# Designing an Antibody Against the Fibronectin Type-III Domain of Myosin-Binding Protein H

The target is a fibronectin type-III domain of human myosin-binding protein H, and the binder is an antibody Fv with a heavy and a light chain.

Target sequence: PPSSIRLLDVWGCNAALQWTPPQDTGNTELLGYMVQKADKKTGQWFTVLERYHPTTCTISDLIIGNSYSFRVFSENLCGLSTSATVTKELAHIQKA

Starting design, the first baseline: VH: QVQLVQSGAEVKKPGASVKVSCKASGYTFTDYAIGWFRQAPGQGLEWIGDILPLLGITNYNEIFKGKATMTADTSTNTAYMELSSLRSEDTAVYYCSRYGIGGLLAYWGQGTLVTVSS VL: DIQMTQRPDSLSASVGDRVTMSCKSSQSLYQSRVNINFLTWYQQKPGQPPKLLIYWASNRLSGVPDRFSGSGSGTDFTFTISSLQPEDIATYYCQNSLIDPLTFGQGTKVEIK

A model of the two together, with the target as the first chain:
């Protein structure tokens, strides 16, 4: 899995995330990342990005009134990492 | 106001265990991870690990795996850090701190001195 | 793990002096995609927890006096007190905020002559 993830900012219905690559020094086989979100109320994880190559993203269309956790898996030729790295704080989506 | 209040100083013998508490107020406890740090006398700070109370997810500094155990009680808004098999080298002030936006550690408990002596 | 090294270990200066200290990391703390250096500066007085002053190398936390500033990029960072005040007697720490484990420098102790 990635070595860390950060929630950099929240604005409107958007959350900005940044993570660091896995500490594995050989990364030529890395196919990308999968990013998932979970609404605090349901606790269910839904995929929002697949096979995504950058280490930053903005997740949009989040629902006002909800709070979200995010997690990131790494993927290589053998599949997704068995564990994910989870944000250390929830993104709170509130009216401006 | 965000406030973190830690349990009082402890004196322990080598081989014993200690459990330090960190009671949070002024914010939604489940939604922000609590980090644990230590500072030996006259030394810098060392990150022990953190816990996100909502999910119970813990991250440990590798050097503290098997030594430290972090838990959280959402009914009392209290995080705990337990150290086992204490040695004199574990004498330090132990701090809890809350992660904020961007991972910033702006809120700290007052510290708990743990003294390990025979 | 990212090792953080501060220089000097201690310094003495007069009230009103400009004080600088350095922090070097064993790996770059710069992330080009977001143009952020993940380096934090703290002030710690005896018997107190650390107080965050500067985040992302150069941003002052709200309420921190203008005399405190940070600069630098990559692996080399500088913390400056433009005009030392008596209440600034403390130890100052830099911290890797990029990768777990979070790591701190050994500190620079600032004293008044």
């Amino acid at each position: 899995p990635p070595s860390s993830i950060r929630l950099l900012d929240v604005w409107g219905c958007n959350a900005a995330l940044q993570w660091t690559p896995p500490q594995d020094t050989g990364n030529t086989e890395l196919l990308g990342y999968m990013v998932q979100k979970a609404d605090k109320k349901t606790g269910q994880w839904f995929t929002v990005l697949e096979r995504y190559h950058p280490t930053t993203c903005t997740i949009s269309d989040l629902i006002i009134g909800n709070s979200y956790s995010f997690r990131v898996f790494s993927e290589n030729l053998c599949g997704l990492s068995t564990s994910a790295t989870v944000t250390k704080e929830l993104a709170h989506i509130q009216k401006a | 106001q965000v406030q973190l209040v830690q349990s009082g100083a402890e004196v322990k013998k080598p081989g014993a265990s200690v459990k330090v508490s960190c009671k949070a107020s002024g914010y939604t406890f489940t939604d922000y991870a609590i980090g644990w740090f230590r500072q030996a006398p006259g030394q810098g700070l060392e990150w022990i690990g953190d816990i996100l109370p909502l999910l119970g997810i813990t991250n440990y500094n590798e050097i503290f795996k098997g030594k430290a155990t972090m838990t959280a009680d959402t009914s009392t808004n209290t995080a705990y850090m337990e150290l086992s098999s204490l040695r004199s080298e574990d004498t330090a002030v132990y701090y809890c701190s809350r992660y904020g936006i961007g991972g910033l550690l702006a809120y700290w408990g007052q510290g708990t001195l743990v003294t390990v002596s025979s | 793990d990212i090792q953080m090294t501060q220089r000097p270990d201690s310094l003495s200066a007069s009230v009103g002096d400009r004080v600088t200290m350095s922090c070097k990391s064993s790996q770059s703390l710069y992330q080009s995609r977001v143009n952020i250096n993940f380096l934090t500066w703290y002030q710690q007085k005896p018997g107190q927890p650390p107080k965050l002053l500067i985040y992302w190398a150069s941003n002052r936390l709200s309420g921190v006096p203008d005399r405190f500033s940070g600069s630098g990029s990559g692996t080399d960072f500088t913390f400056t007190i433009s005009s030392l005040q008596p209440e600034d007697i403390a130890t100052y720490y830099c911290q890797n905020s990029l990768i777990d484990p979070l790591t701190f420098g050994q500190g620079t102790k600032v004293e008044i002559k």

Every structure and outcome below was computed by a structure prediction model; none has been tested in the laboratory. Residues are numbered sequentially along each chain.

## Heavy-Chain CDR-H3 and CDR-H2

The first variant carried the heavy-chain change Y99P, in CDR-H3. It came out far behind the baseline in the prediction and was dropped. In the baseline, heavy Tyr99 packed against target Lys88. Pro99 could not be placed with any confidence, so its contacts cannot be read. A likely factor is the loss of a large aromatic ring that could lie against the lysine side chain.

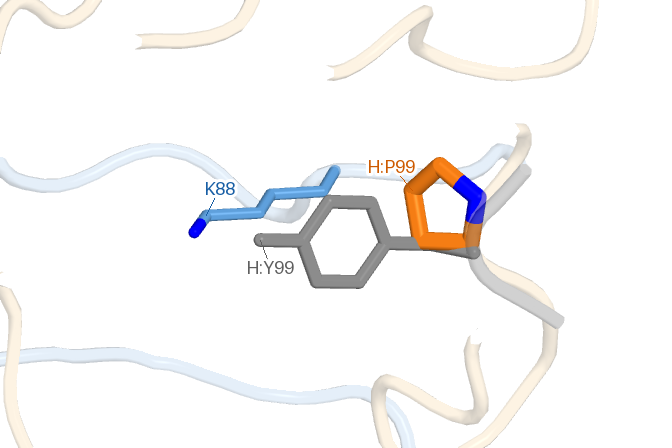
Heavy-chain change Y99P beside target Lys88, with the old side chain in gray, the new one in orange and the target in blue. Dashes in these pictures mark polar contacts in a single prediction; the discussion ignores those that don't recur across predictions.

Two positions along CDR-H3, the next variant made the heavy-chain change I101K. Predicted binding was essentially unchanged, and the baseline stayed as it was. Heavy residue 101 held target Glu89 through a hydrogen bond from its own backbone, and that bond was present with either side chain. Because the backbone made the contact, swapping a greasy side chain for a positively charged one probably mattered little.

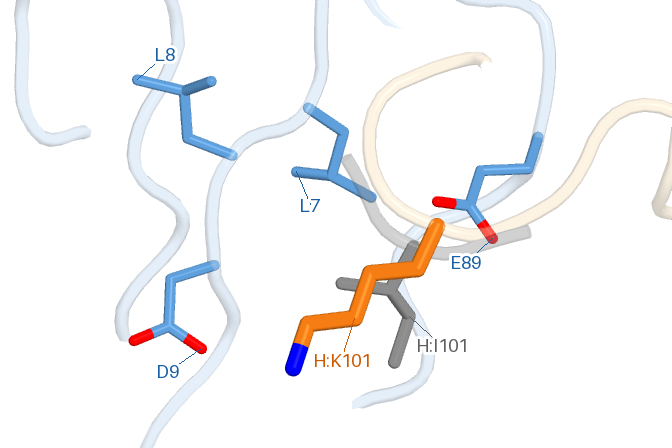
Heavy-chain change I101K, shown with target Leu7, Leu8, Asp9 and Glu89.

Two heavy-chain changes came together in the following variant: N59R in CDR-H2 and G102E in CDR-H3. The pair was computed to be strongly unfavorable and was not kept. Heavy Asn59 had made only slight contact with target Lys88, while heavy Gly102 had shared a backbone-to-backbone hydrogen bond with target Leu7. Neither replacement was placed confidently. Arg59 may have been repelled by the like charge of Lys88, but the result cannot be assigned to either change alone.

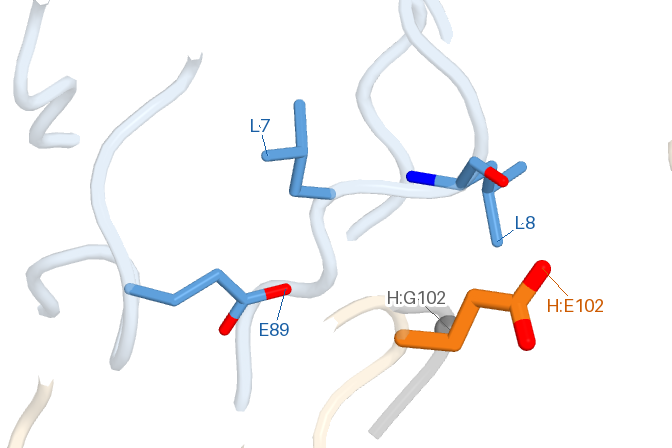
Heavy-chain change G102E, shown with target Leu7, Leu8 and Glu89.

In CDR-H2, the heavy-chain change L54F gave a variant expected to be a stronger binder than the baseline, and it became the new baseline. Leu54 had packed on target Lys40 and Leu90. Phe54 kept both neighbors and also reached Ala38, Gly43 and Ser69. The larger aromatic side chain probably covered more of this mostly nonpolar patch. Elsewhere, heavy Thr30 gained a hydrogen bond to Lys40, while light Val34 lost its packing on Thr56.

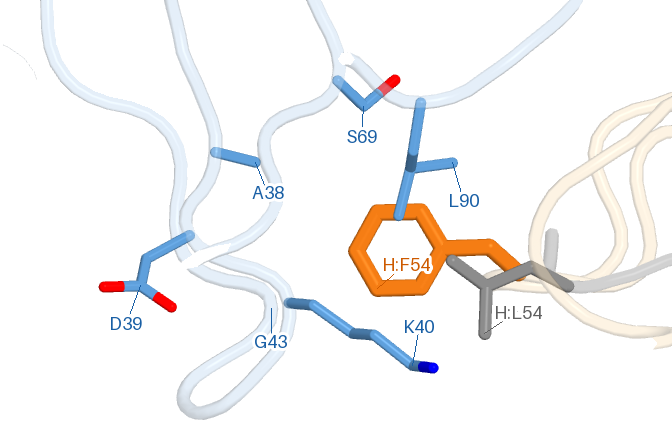
Heavy-chain change L54F, shown with target Ala38, Asp39, Lys40, Gly43, Ser69 and Leu90.

## CDR-H1 and CDR-L1

The heavy-chain change D31Y, in CDR-H1, was computed to be strongly unfavorable, and the baseline was retained. Asp31 had formed a salt bridge with target Lys40, shared a backbone-to-backbone hydrogen bond with Leu90, and packed on Lys40, Leu90 and His92. Tyr31 had no reliable placement. Tyrosine carries no negative charge to offer Lys40, which probably contributed to the result.

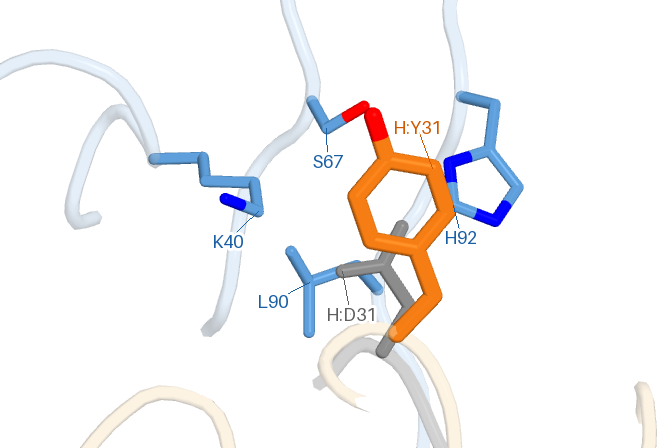
Heavy-chain change D31Y, shown with target Lys40, Ser67, Leu90 and His92.

On the light chain, the CDR-L1 change F38L gave weaker predicted binding and was set aside. Phe38 had packed on target Arg6, Leu8 and Gln18; Leu38 only grazed Arg6 and Gln18. The smaller side chain, without an aromatic ring, probably filled the space less well. Light Val34 also lost its packing on Gln18, and light Leu98 lost a backbone hydrogen bond to Arg6. A new hydrogen bond from light Gln31 to the backbone of target Trp19 did not make up the difference.

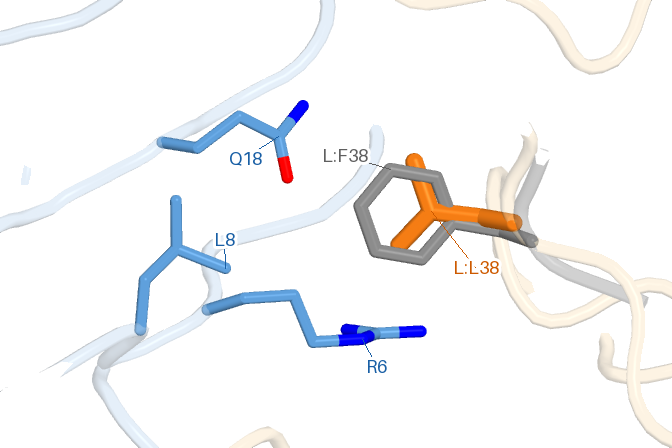
Light-chain change F38L, shown with target Arg6, Leu8 and Gln18.

## CDR-H2 and CDR-H3

The heavy-chain change N59S, in CDR-H2, left the prediction about level with the baseline, which was kept. Asn59 had touched target Lys88 only lightly, and Ser59 did the same. Both side chains are small, polar and uncharged, so a similar outcome is unsurprising at a position with so little contact.

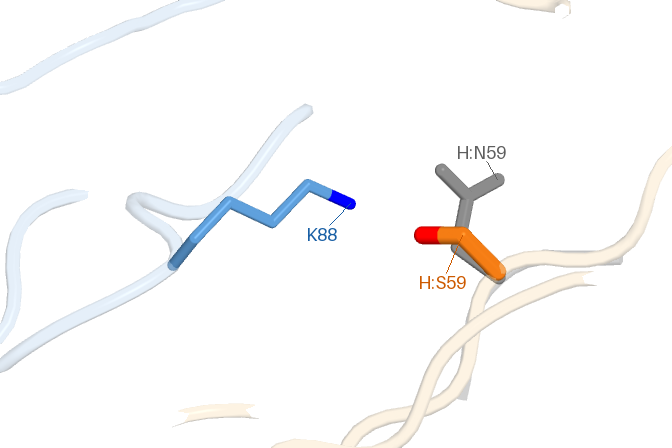
Heavy-chain change N59S, shown with target Lys88.

The heavy-chain change I101H, in CDR-H3, came out ahead in the prediction and was carried forward as the new baseline. Its contacts do not explain why. Ile101 had lightly touched target Leu7 and Glu89, and His101 made similarly slight contact with Leu8 and Glu89. Several contacts elsewhere disappeared: heavy Asp31 packing on Lys40, a hydrogen bond from heavy Tyr32 to His92, and the backbone bond between heavy Gly102 and Leu7.

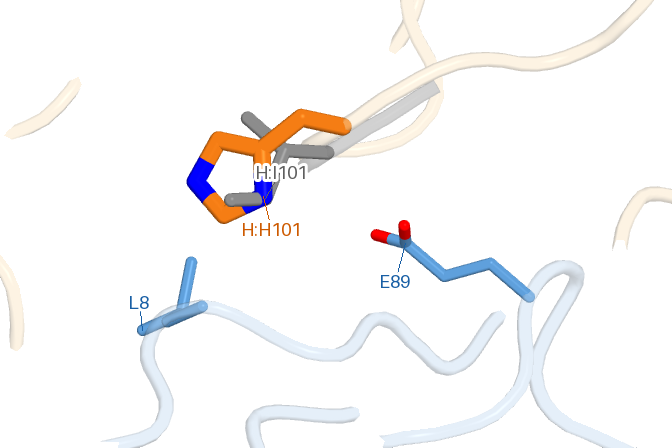
Heavy-chain change I101H, shown with target Leu8 and Glu89.

With His101 in place, the next variant made the heavy-chain change F54L, in CDR-H2. It was expected to be a weaker binder, so Phe54 remained. Phe54 had packed on target Ala38, Lys40, Gly43, Ser69 and Leu90, whereas Leu54 packed only on Lys40 and Leu90. This mirrored the earlier comparison of the same two residues, and the smaller side chain again probably left part of the patch uncovered. Light Phe38 gained packing on Leu8, but the variant still trailed.

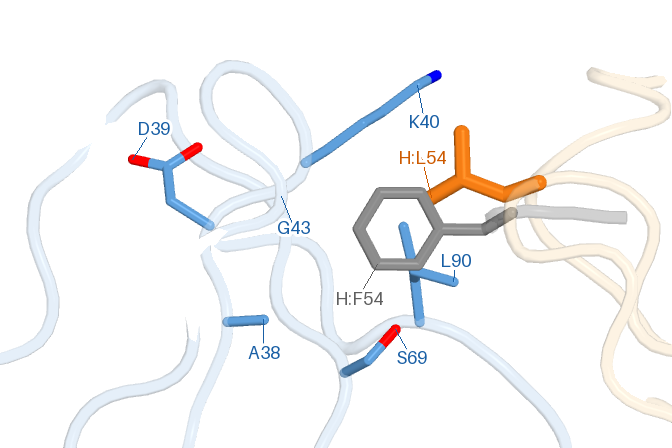
Heavy-chain change F54L, shown with target Ala38, Asp39, Lys40, Gly43, Ser69 and Leu90.

## CDR-H1 and the Light-Chain Loops

In CDR-H1, the heavy-chain change A33E fell far behind the baseline in the prediction and was rejected. Ala33 had packed on target Lys88 and shared a backbone-to-backbone hydrogen bond with it. Glu33 could not be placed confidently, even though its charge is opposite to that of Lys88. The much larger side chain may simply not have fitted where a small alanine had sat.

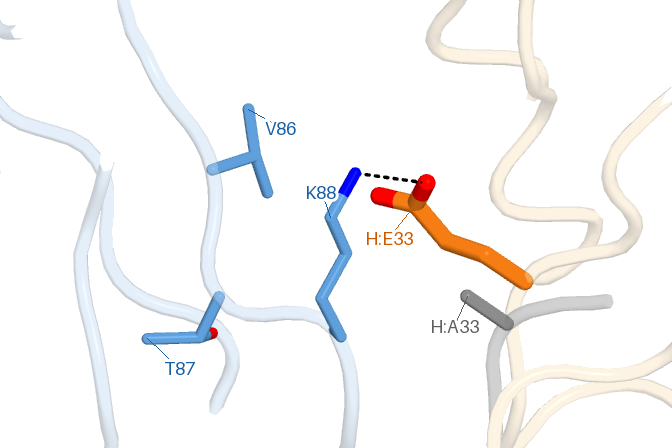
Heavy-chain change A33E, shown with target Val86, Thr87 and Lys88.

Two light-chain changes were made together in the next variant: R33D in CDR-L1 and P101T in CDR-L3. The pair was computed to be favorable and became the new baseline. Arg33 had packed on target Pro54 and Thr56; Asp33 hydrogen-bonded to Thr55 and packed on Thr56. Residue 101 had no steady target contact before or after. Light Asp100 also gained packing on Ser4. The shorter, polar Asp33 may have suited the threonines, but the two changes were never separated.

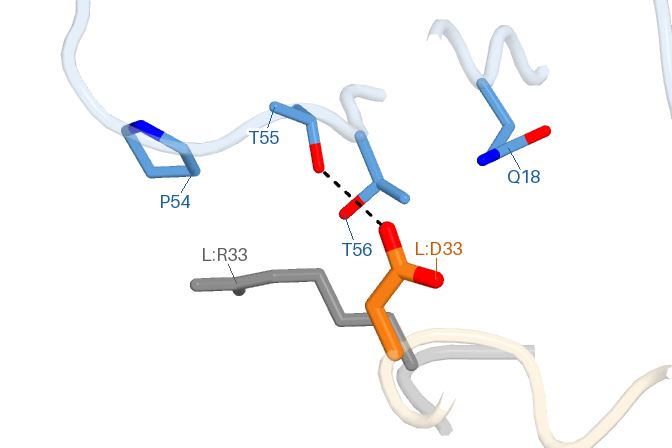
Light-chain change R33D, shown with target Gln18, Pro54, Thr55 and Thr56.

The light-chain change L98A, in CDR-L3, gave weaker predicted binding, and Leu98 was kept. Leu98 had packed on target Thr20 while its backbone hydrogen-bonded to Ser4 and Arg6. Ala98 retained only the backbone bond to Arg6, and neighboring light Ile99 lost its packing on Gln23. Alanine's smaller side chain probably left too little surface to cover Thr20.

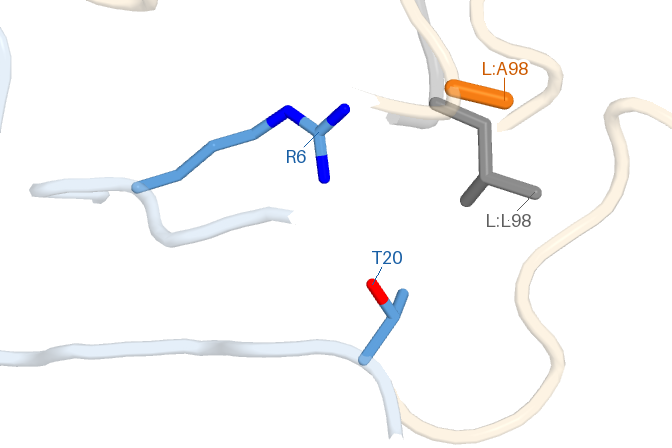
Light-chain change L98A, shown with target Arg6 and Thr20.

Back in CDR-H1, the heavy-chain change Y32L came out roughly even with the baseline and was not carried forward. Tyr32 had packed on target Glu89 and His92; Leu32 packed on Glu89 alone. Heavy His101 meanwhile gained a hydrogen bond to Glu89, which may have offset the lost contact with His92.

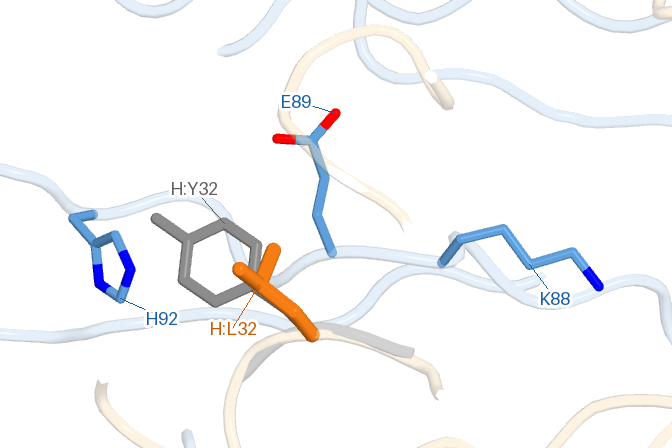
Heavy-chain change Y32L, shown with target Lys88, Glu89 and His92.

The light-chain change I99G, in CDR-L3, was expected to yield a far weaker binder and was discarded. Ile99 had packed on target Ser3 and Gln23, while Gly99 made no steady contact. The effect extended to light Asp100, which lost its salt bridge with Lys88, its backbone-to-backbone hydrogen bond with Ser3 and its packing on Ser4, gaining only packing on Ser3. Glycine has no side chain to pack, a likely part of the loss.

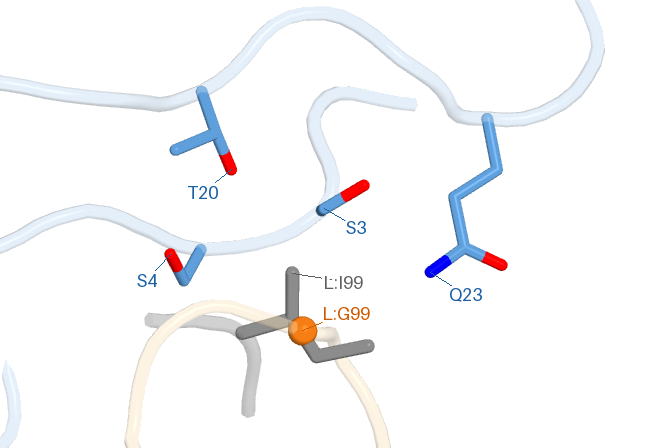
Light-chain change I99G, shown with target Ser3, Ser4, Thr20 and Gln23.

The following variant joined the heavy-chain change L52S, in CDR-H2, with the light-chain change L98E, in CDR-L3. Predicted binding was far weaker, and neither change was kept. Heavy Leu52 had packed on target Leu90, but Ser52 only brushed Thr87. Light Glu98 lost the packing on Thr20 and the backbone bond to Arg6, though its backbone bonded to Ser4 and Thr20. Heavy Phe54 also lost contact with Ala38 and Gly43. Both changes put a polar side chain where a greasy one had packed, but their separate effects are unknown.

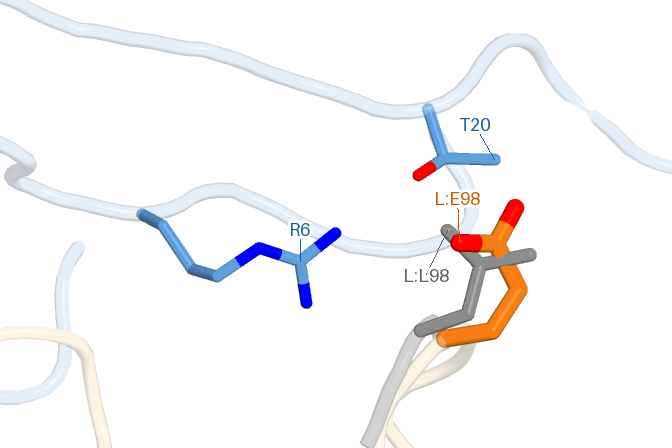
Light-chain change L98E, shown with target Arg6 and Thr20.

The heavy-chain change D31T, in CDR-H1, came out behind in the prediction, leaving the baseline in place. Asp31 had formed a salt bridge with target Lys40 and both packed on and hydrogen-bonded to His92. Thr31 kept the backbone-to-backbone bond with Leu90 and packed on Lys40 and Leu90, but lost the salt bridge and the His92 contacts. Threonine is polar but uncharged, so it could not replace the attraction to Lys40. A new hydrogen bond from heavy His101 to Glu89 was evidently not enough.

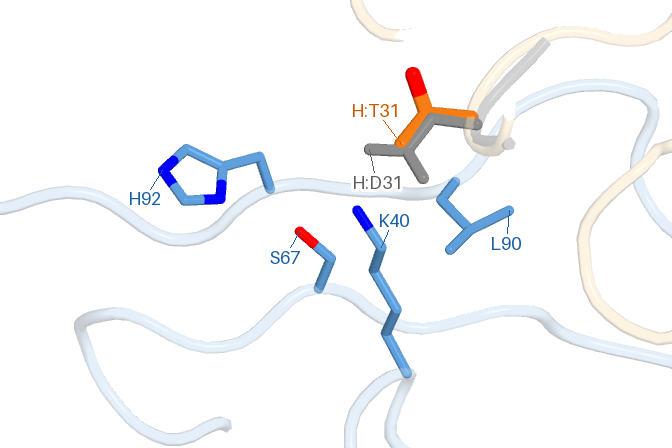
Heavy-chain change D31T, shown with target Lys40, Ser67, Leu90 and His92.

The heavy-chain change Y99V, in CDR-H3, was computed to be unfavorable, and Tyr99 stayed. Both Tyr99 and Val99 packed on target Lys88, so the contact list alone does not account for the difference. Valine is smaller and lacks an aromatic ring, which may have made that packing less effective.

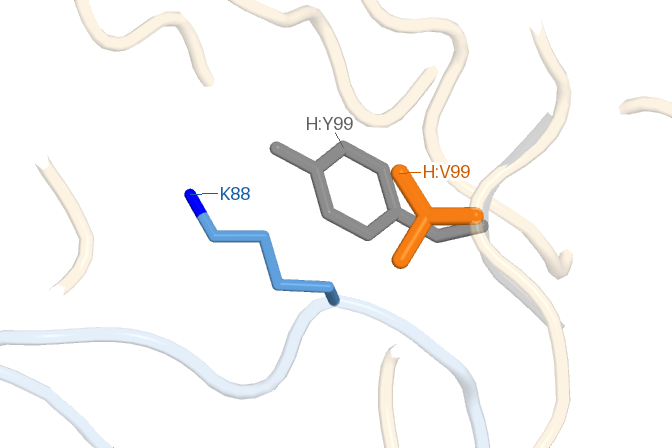
Heavy-chain change Y99V, shown with target Lys88.

## The Final Interface

The best design was the last baseline, carrying L54F and I101H on the heavy chain and R33D and P101T on the light chain. Its predicted binding was far stronger than that of the starting design, although the model was only moderately confident in the interface.

Final design: VH: QVQLVQSGAEVKKPGASVKVSCKASGYTFTDYAIGWFRQAPGQGLEWIGDILPFLGITNYNEIFKGKATMTADTSTNTAYMELSSLRSEDTAVYYCSRYGHGGLLAYWGQGTLVTVSS VL: DIQMTQRPDSLSASVGDRVTMSCKSSQSLYQSDVNINFLTWYQQKPGQPPKLLIYWASNRLSGVPDRFSGSGSGTDFTFTISSLQPEDIATYYCQNSLIDTLTFGQGTKVEIK

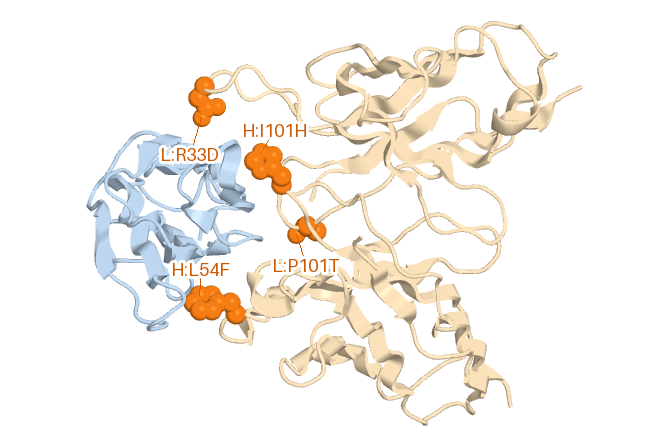
The whole final complex, with the target in pale blue, the binder in pale orange and the side chains that differ from the start as orange spheres.

## What This Target Wants from a Binder

The predictions favor a negative charge at heavy position 31, facing target Lys40; both uncharged replacements fared worse. Target Lys88 is a second positive center, met by salt bridges from heavy Asp50 and light Asp100 and by packing from heavy Tyr99. At position 99, an aromatic residue was favored over valine or proline. Heavy position 33 favored small alanine over bulky, charged glutamate.

Heavy position 54 favored a large aromatic side chain over leucine in both comparisons, covering the patch around Ala38, Lys40 and Leu90. On the light chain, the predictions favored Phe38 over leucine, Leu98 over alanine, and Ile99 over glycine. These positions appear to need well-filled, nonpolar contacts.

Other positions were more tolerant or less clear. Heavy Tyr32 could become leucine, and heavy Asn59 could become serine, with little predicted effect. Histidine was favored at heavy position 101, for reasons the contacts do not show. Light Asp33 looks promising, but it was tested only alongside P101T.

The predictions advise against removing the charge facing Lys40 and against trimming the nonpolar side chains of CDR-L3. Placing arginine at heavy 59 with glutamate at heavy 102, or serine at heavy 52 with glutamate at light 98, also looks unwise, though which member of each pair did the harm remains unresolved.